The target was a DUF2815 family protein.

Target sequence: MSIHTLKNVRLSFDHLHQPQVQPDGKKSYGASFIFAPNHPAKAEIDAAIKAVAKDKWGAKGDVELKALTAAGRVCLRNGDTKTYDGYPGNWFISTSSKTRPQVIDKDTTPLDESSGRPYGGCYVVASIEVWAQDNAFGKRINATLRWVQFMRDGDAFGGGKPVNPDEFAPLADEEYADLV

Starting minibinder sequence: QHKTFEYNPDATPEQTQEQKAELFKELKKVVSPEEYEQFMSAFNFDFEDQLADAIETYNAIVAKQ

Here is the predicted structure of the unmutated complex.
């Protein structure tokens, strides 16, 4: 495993102050972090993923990683495979945590939900741990979220989270024409 | 003997939540509490391809039993 601090990454699908609650009541925290292809995180996390795969699977590490990448079982993924706002043209890292990550402001003071930040679409510093899973549920390369620091404002996603465009229905001009 | 699931790419949000609830209920029957925690931490269900992967993983587990 390895710990990384990623600066100036865009927050999305955030469950930092409030956990994601599954139908069984299970709670988890996390977020996804979006960045451009030329962001230093791309090379840093690619190298980390390769290193943890080699440490876990030895000589088979590269073959395993290639298969996992094709299957979408790697924490760093190409945003071109997604239609969510902010994802096409970028890369993203999915993270999770069983416990609430620390959330801090620019000056390192703790934040809570009443602060209104961070929010989906803003830019943050994120600390993550990259690790390889090999258990009864199979092989994956995961990222555990450790802490998030608000860095600067960005264009907020609708309702604070990226929206799947498949939820939209286009409105025909006929709808407005019916008023005439 | 064990219920299996099929990912439905056309599912509504409500149908997706119902399938997740049933999937997790059935998973609890076939794994230990520690294994259940590991399963739940492996997927980010905000992403639809993660639910599909989780379904495939569960089906593989029950196929071995």

All structures and changes in binding described here were predicted by computer, not measured in the lab.

The first mutant changed binder glutamate 37 to tryptophan, and predicted affinity fell sharply. In the parent, meaning the best design so far, Glu37 on helix 2 formed a salt bridge with target Lys26. The mutant could not be placed reliably on the target, perhaps because a bulky, neutral ring could not replace that charge pair.

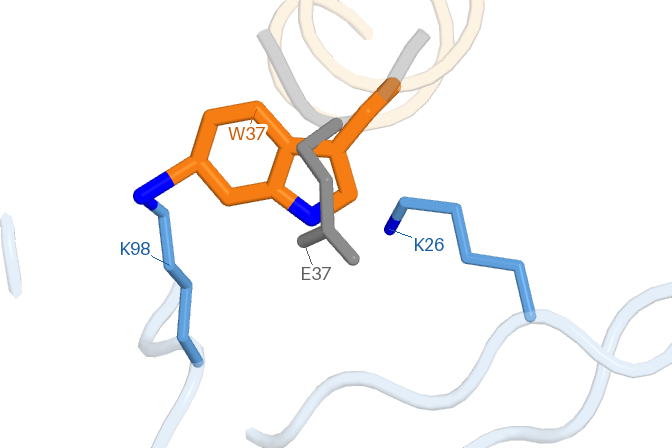
Glutamate 37 to tryptophan near target Lys26 and Lys98, with the old side chain gray, the new one orange and target residues blue. Only one of the repeated predictions is pictured each time, with dashes for its possible hydrogen bonds; some don't hold up in repeat predictions, and the text doesn't count them.

Mutating alanine 21 to methionine in helix 1 gave a poorer predicted binder. The small Ala21 had rested against target Pro23. A longer side chain may have crowded the proline, although the mutant's position was too uncertain to show this.

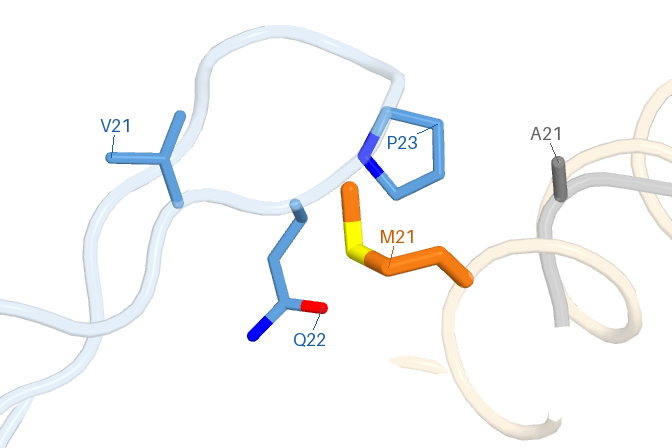
Alanine 21 to methionine, beside target Val21, Gln22 and Pro23.

With glutamine 38 to serine, predicted binding was weaker. Gln38 on helix 2 had lain against target Phe137, and serine was possibly too short to reach the ring. No dependable model of the new complex emerged.

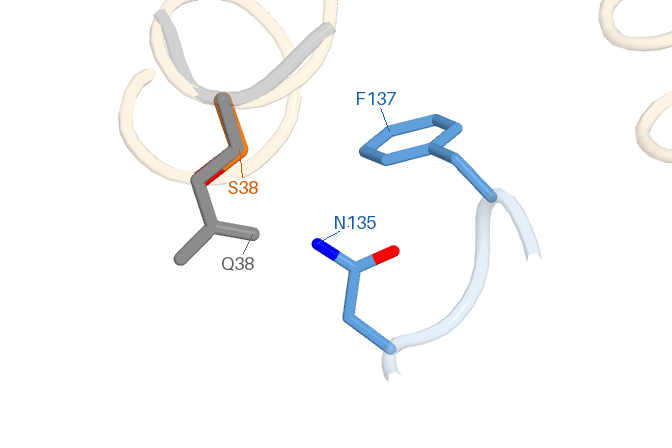
Glutamine 38 to serine, with the mutant overlaid on the parent's pose near target Asn135 and Phe137.

A double mutant combined phenylalanine 45 to histidine with phenylalanine 47 to glutamate, and the modelled interface deteriorated. Both positions lay in the loop between helices 2 and 3, where Phe45 had touched target Gln22 and Phe47 had met target Phe13, Ser32, Tyr84, Tyr87 and Phe92. The mutant's placement was uncertain, and neither mutation could be blamed alone.

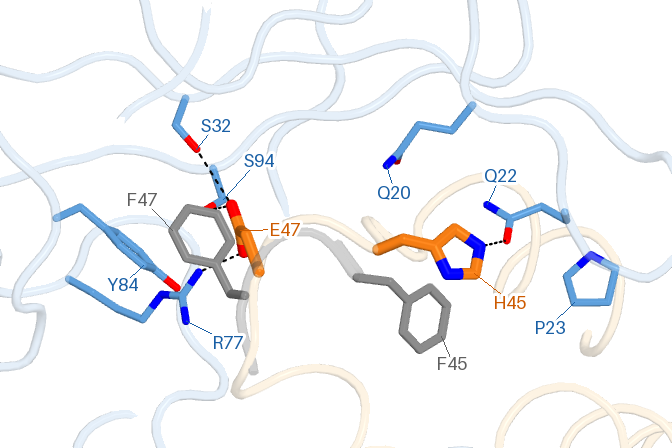
Phenylalanine 45 to histidine and phenylalanine 47 to glutamate, with target residues including Gln22, Arg77, Tyr84 and Ser94.

Lysine 20 to methionine decreased predicted affinity greatly. On helix 1, Lys20 had hydrogen-bonded to target Gln22 and leaned on target Pro23. Methionine kept a long, flexible chain but lacked the amino group, so the lost hydrogen bond was a plausible cause, though no reliable complex was available to check.

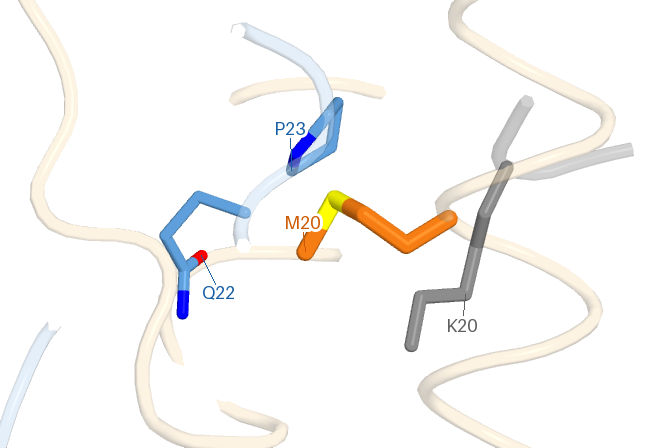
Lysine 20 to methionine, next to target Gln22 and Pro23.

Alanine 42 to serine left predicted affinity about the same. At the end of helix 2, a backbone hydrogen bond to target Arg140 gave way to a hydrogen bond with target Asn135. Elsewhere, binder Asp46 and Gln50 gained packing contacts, while the loop lost a hydrogen bond to target His15 and contact with target Phe13 and Tyr84. These changes may have cancelled out, and the starting design remained the parent.

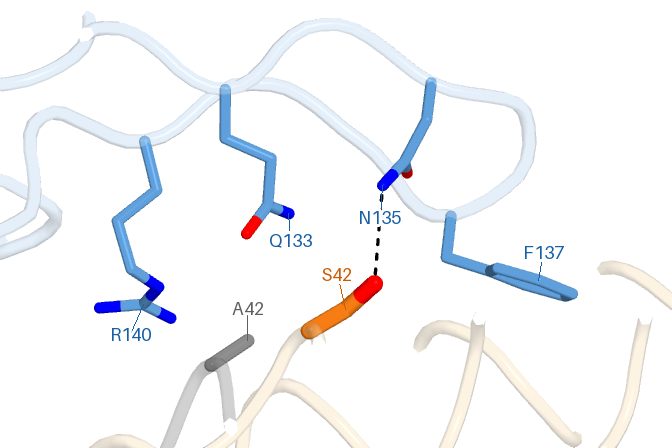
Alanine 42 to serine, among target Gln133, Asn135, Phe137 and Arg140.

Changing threonine 57 to leucine made predicted binding much weaker. Thr57 on helix 3 was one of several binder residues gathered around target Phe137. The mutant had no trustworthy bound arrangement, but one reading was that leucine, despite being more hydrophobic, was too large for the space.

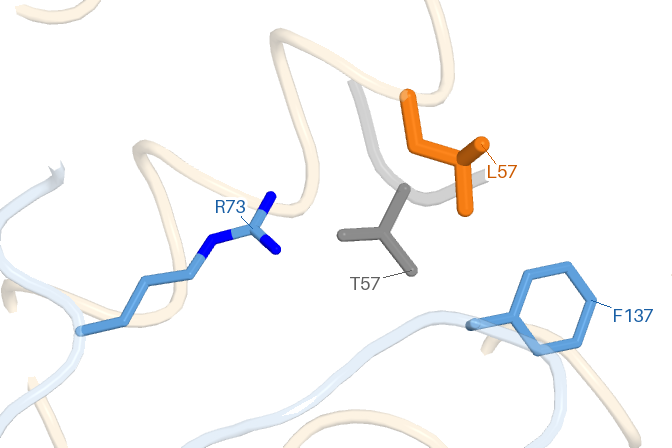
Threonine 57 to leucine, with target Arg73 and Phe137.

With phenylalanine 47 to aspartate, predicted affinity rose sharply. The loop residue exchanged its aromatic packing for a salt bridge with target Arg77 and a hydrogen bond to target Ser94, suggesting that a short carboxylate suited these polar strand residues. Among other adjustments, binder Gln17 reached target Val21 and Pro23, while binder Phe45 left target Gln22. The earlier glutamate had the same charge, but it was longer and came with a second mutation. The Asp47 mutant became the parent.

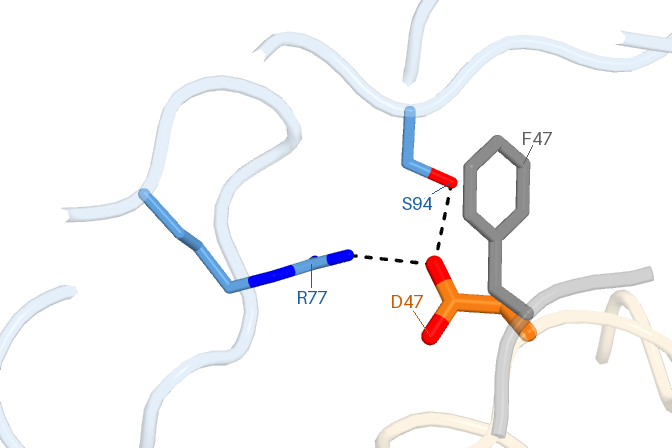
Phenylalanine 47 to aspartate near target Arg77 and Ser94, with the old binder overlaid on the new pose.

Pairing alanine 42 to leucine with aspartate 49 to tyrosine produced a far poorer predicted binder. Asp49 on helix 3 had formed salt bridges with target Arg77 and Lys82, whereas Tyr49 hydrogen-bonded to target Thr81 and lay against target Lys82 and Phe92. Leu42 met target Trp131 and Phe137, and the binder shifted. The new packing apparently did not make up for the lost charge pairs or the displacement, but the two mutations' effects could not be separated.

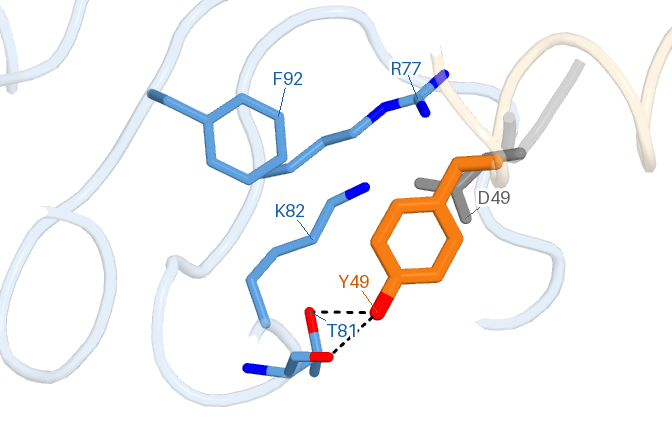
Aspartate 49 to tyrosine, among target Arg77, Thr81, Lys82 and Phe92.

Glutamine 17 to tyrosine came together with glutamine 38 to leucine, and the modelled interface improved greatly. Tyr17 on helix 1 kept the contact with target Pro23 but gave up a hydrogen bond to the backbone of target Val21. Leu38 touched target Asn135 as well as Phe137, and binder Phe43 gained contact with target Arg140. Better nonpolar packing at either site could have explained the gain. Both mutations were carried forward.

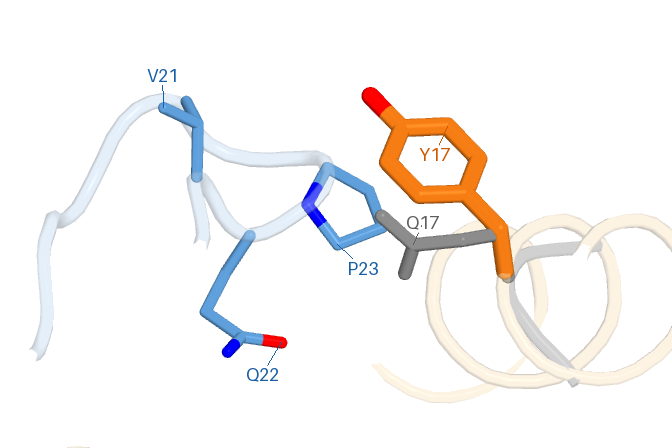
Glutamine 17 to tyrosine, beside target Val21, Gln22 and Pro23.

When glutamate 37 to lysine was combined with aspartate 47 to serine, predicted affinity fell steeply. Neither new residue held a stable contact, so the salt bridges to target Lys26 and Arg77 and the hydrogen bond to target Ser94 disappeared. Binder Tyr36 also lost its hydrogen bond to target Asp24. The result fitted a need for acids opposite these basic residues, without showing which mattered more.

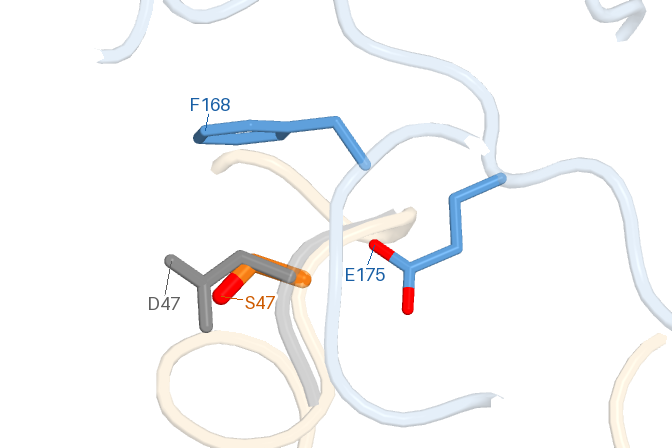
Aspartate 47 to serine, with target Phe168 and Glu175 drawn and the old binder overlaid on the new pose.

Alanine 42 to serine was tried again on the current parent, and predicted binding was stronger. Ser42 retained a backbone hydrogen bond to target Gln133, lost the one to target Arg140 and added a hydrogen bond to target Asn135. This time no contacts were lost elsewhere, which may explain why a previously neutral mutation helped. A mutation's effect could thus depend on the rest of the binder. Ser42 was kept in the parent.

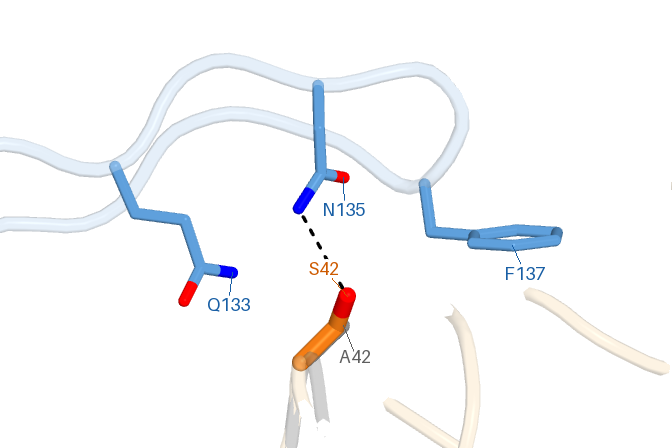
Alanine 42 to serine, near target Gln133, Asn135 and Phe137.

Tyrosine 17 to glutamine, together with lysine 28 to arginine, made little difference to predicted binding. Gln17 only grazed target Gln20, Val21 and Pro23. Further along helix 1, Arg28 brushed target Asp24, where Lys28 had made no lasting contact. This hinted that Leu38 had mattered more than Tyr17 in the earlier pair, although Arg28 could have masked a loss. The parent was retained.

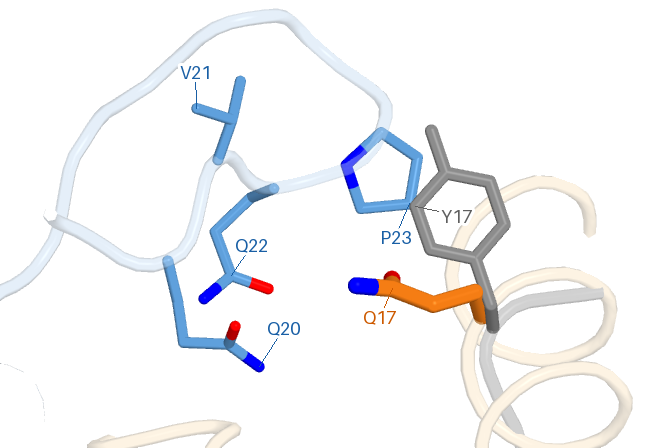
Tyrosine 17 to glutamine, alongside target Gln20, Val21, Gln22 and Pro23.

After the mutation of phenylalanine 43 to lysine, the modelled interface deteriorated severely. The ring of Phe43, in the loop, had rested against target Phe137 and Arg140, whereas lysine offered only a hydrogen bond to the Phe137 backbone. Binder Asp53 also lost its packing against target Arg73. Removing the ring and placing a positive charge near an arginine probably both contributed.

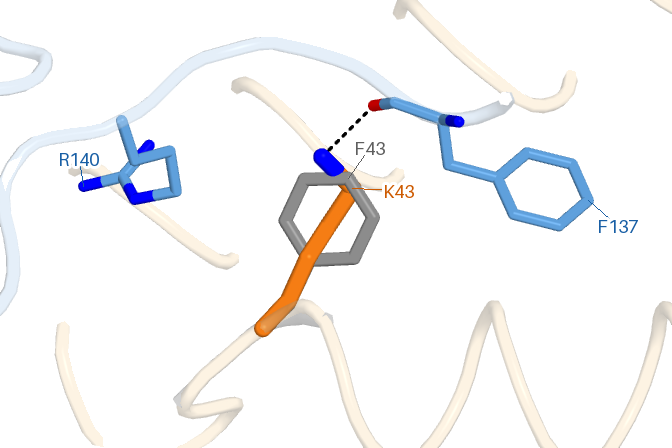
Phenylalanine 43 to lysine, with target Phe137 and Arg140.

With aspartate 46 to threonine, predicted affinity was essentially unchanged. In the loop, Asp46 had touched target Gln20 and hydrogen-bonded to target Gln22 and Ser28. Thr46 instead nestled against target His15, Gln20 and Ser28, and binder Lys20 gained a hydrogen bond to target Gln20. The exchange seemed even, and the mutation was not kept.

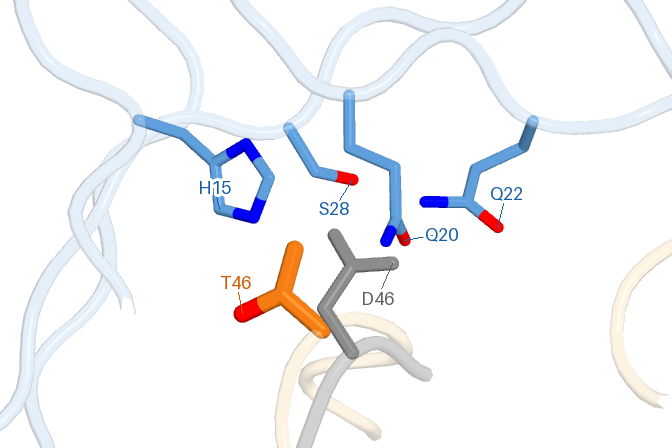
Aspartate 46 to threonine, among target His15, Gln20, Gln22 and Ser28.

The best design overall carried glutamine 17 to tyrosine, glutamine 38 to leucine, alanine 42 to serine and phenylalanine 47 to aspartate. It was a far better predicted binder than the starting design, and its interface was modelled with confidence.

Final sequence: QHKTFEYNPDATPEQTYEQKAELFKELKKVVSPEEYELFMSSFNFDDEDQLADAIETYNAIVAKQ

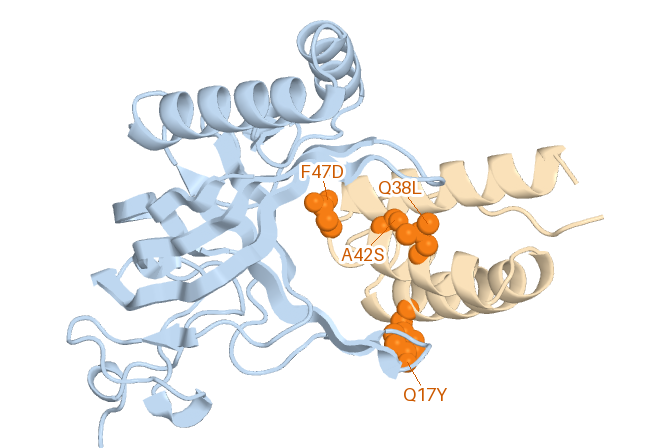
The final complex, with the target pale blue, the binder pale orange and side chains that differ from the start as orange spheres.

Taken together, the predictions favored a binder that met the target's basic residues with acids: Glu37 opposite target Lys26, Asp47 and Asp49 opposite target Arg77, and Asp49 also opposite target Lys82. Binder Glu48 and Asp53 added salt bridges but were never varied. Around target Phe137, the favored design offered close-fitting, largely nonpolar packing from Leu38, Phe39, Phe43, Thr57 and Ile61, with a small hydrogen-bonding serine at position 42 reaching target Asn135. Against target Gln22 and Pro23, the predictions preferred a hydrogen-bonding lysine at binder position 20 and a small alanine at 21. Binder position 46 accepted aspartate or threonine, and position 17 also appeared tolerant.

The predictions argued against removing or reversing the binder's salt-bridging charges, adding bulk at positions 21 or 57, shortening residue 38 to serine, taking the amino group from Lys20, or replacing Phe43 with a positive residue. Larger or more hydrophobic side chains brought no general advantage in predicted affinity; size and chemistry had to suit the particular patch of target they faced.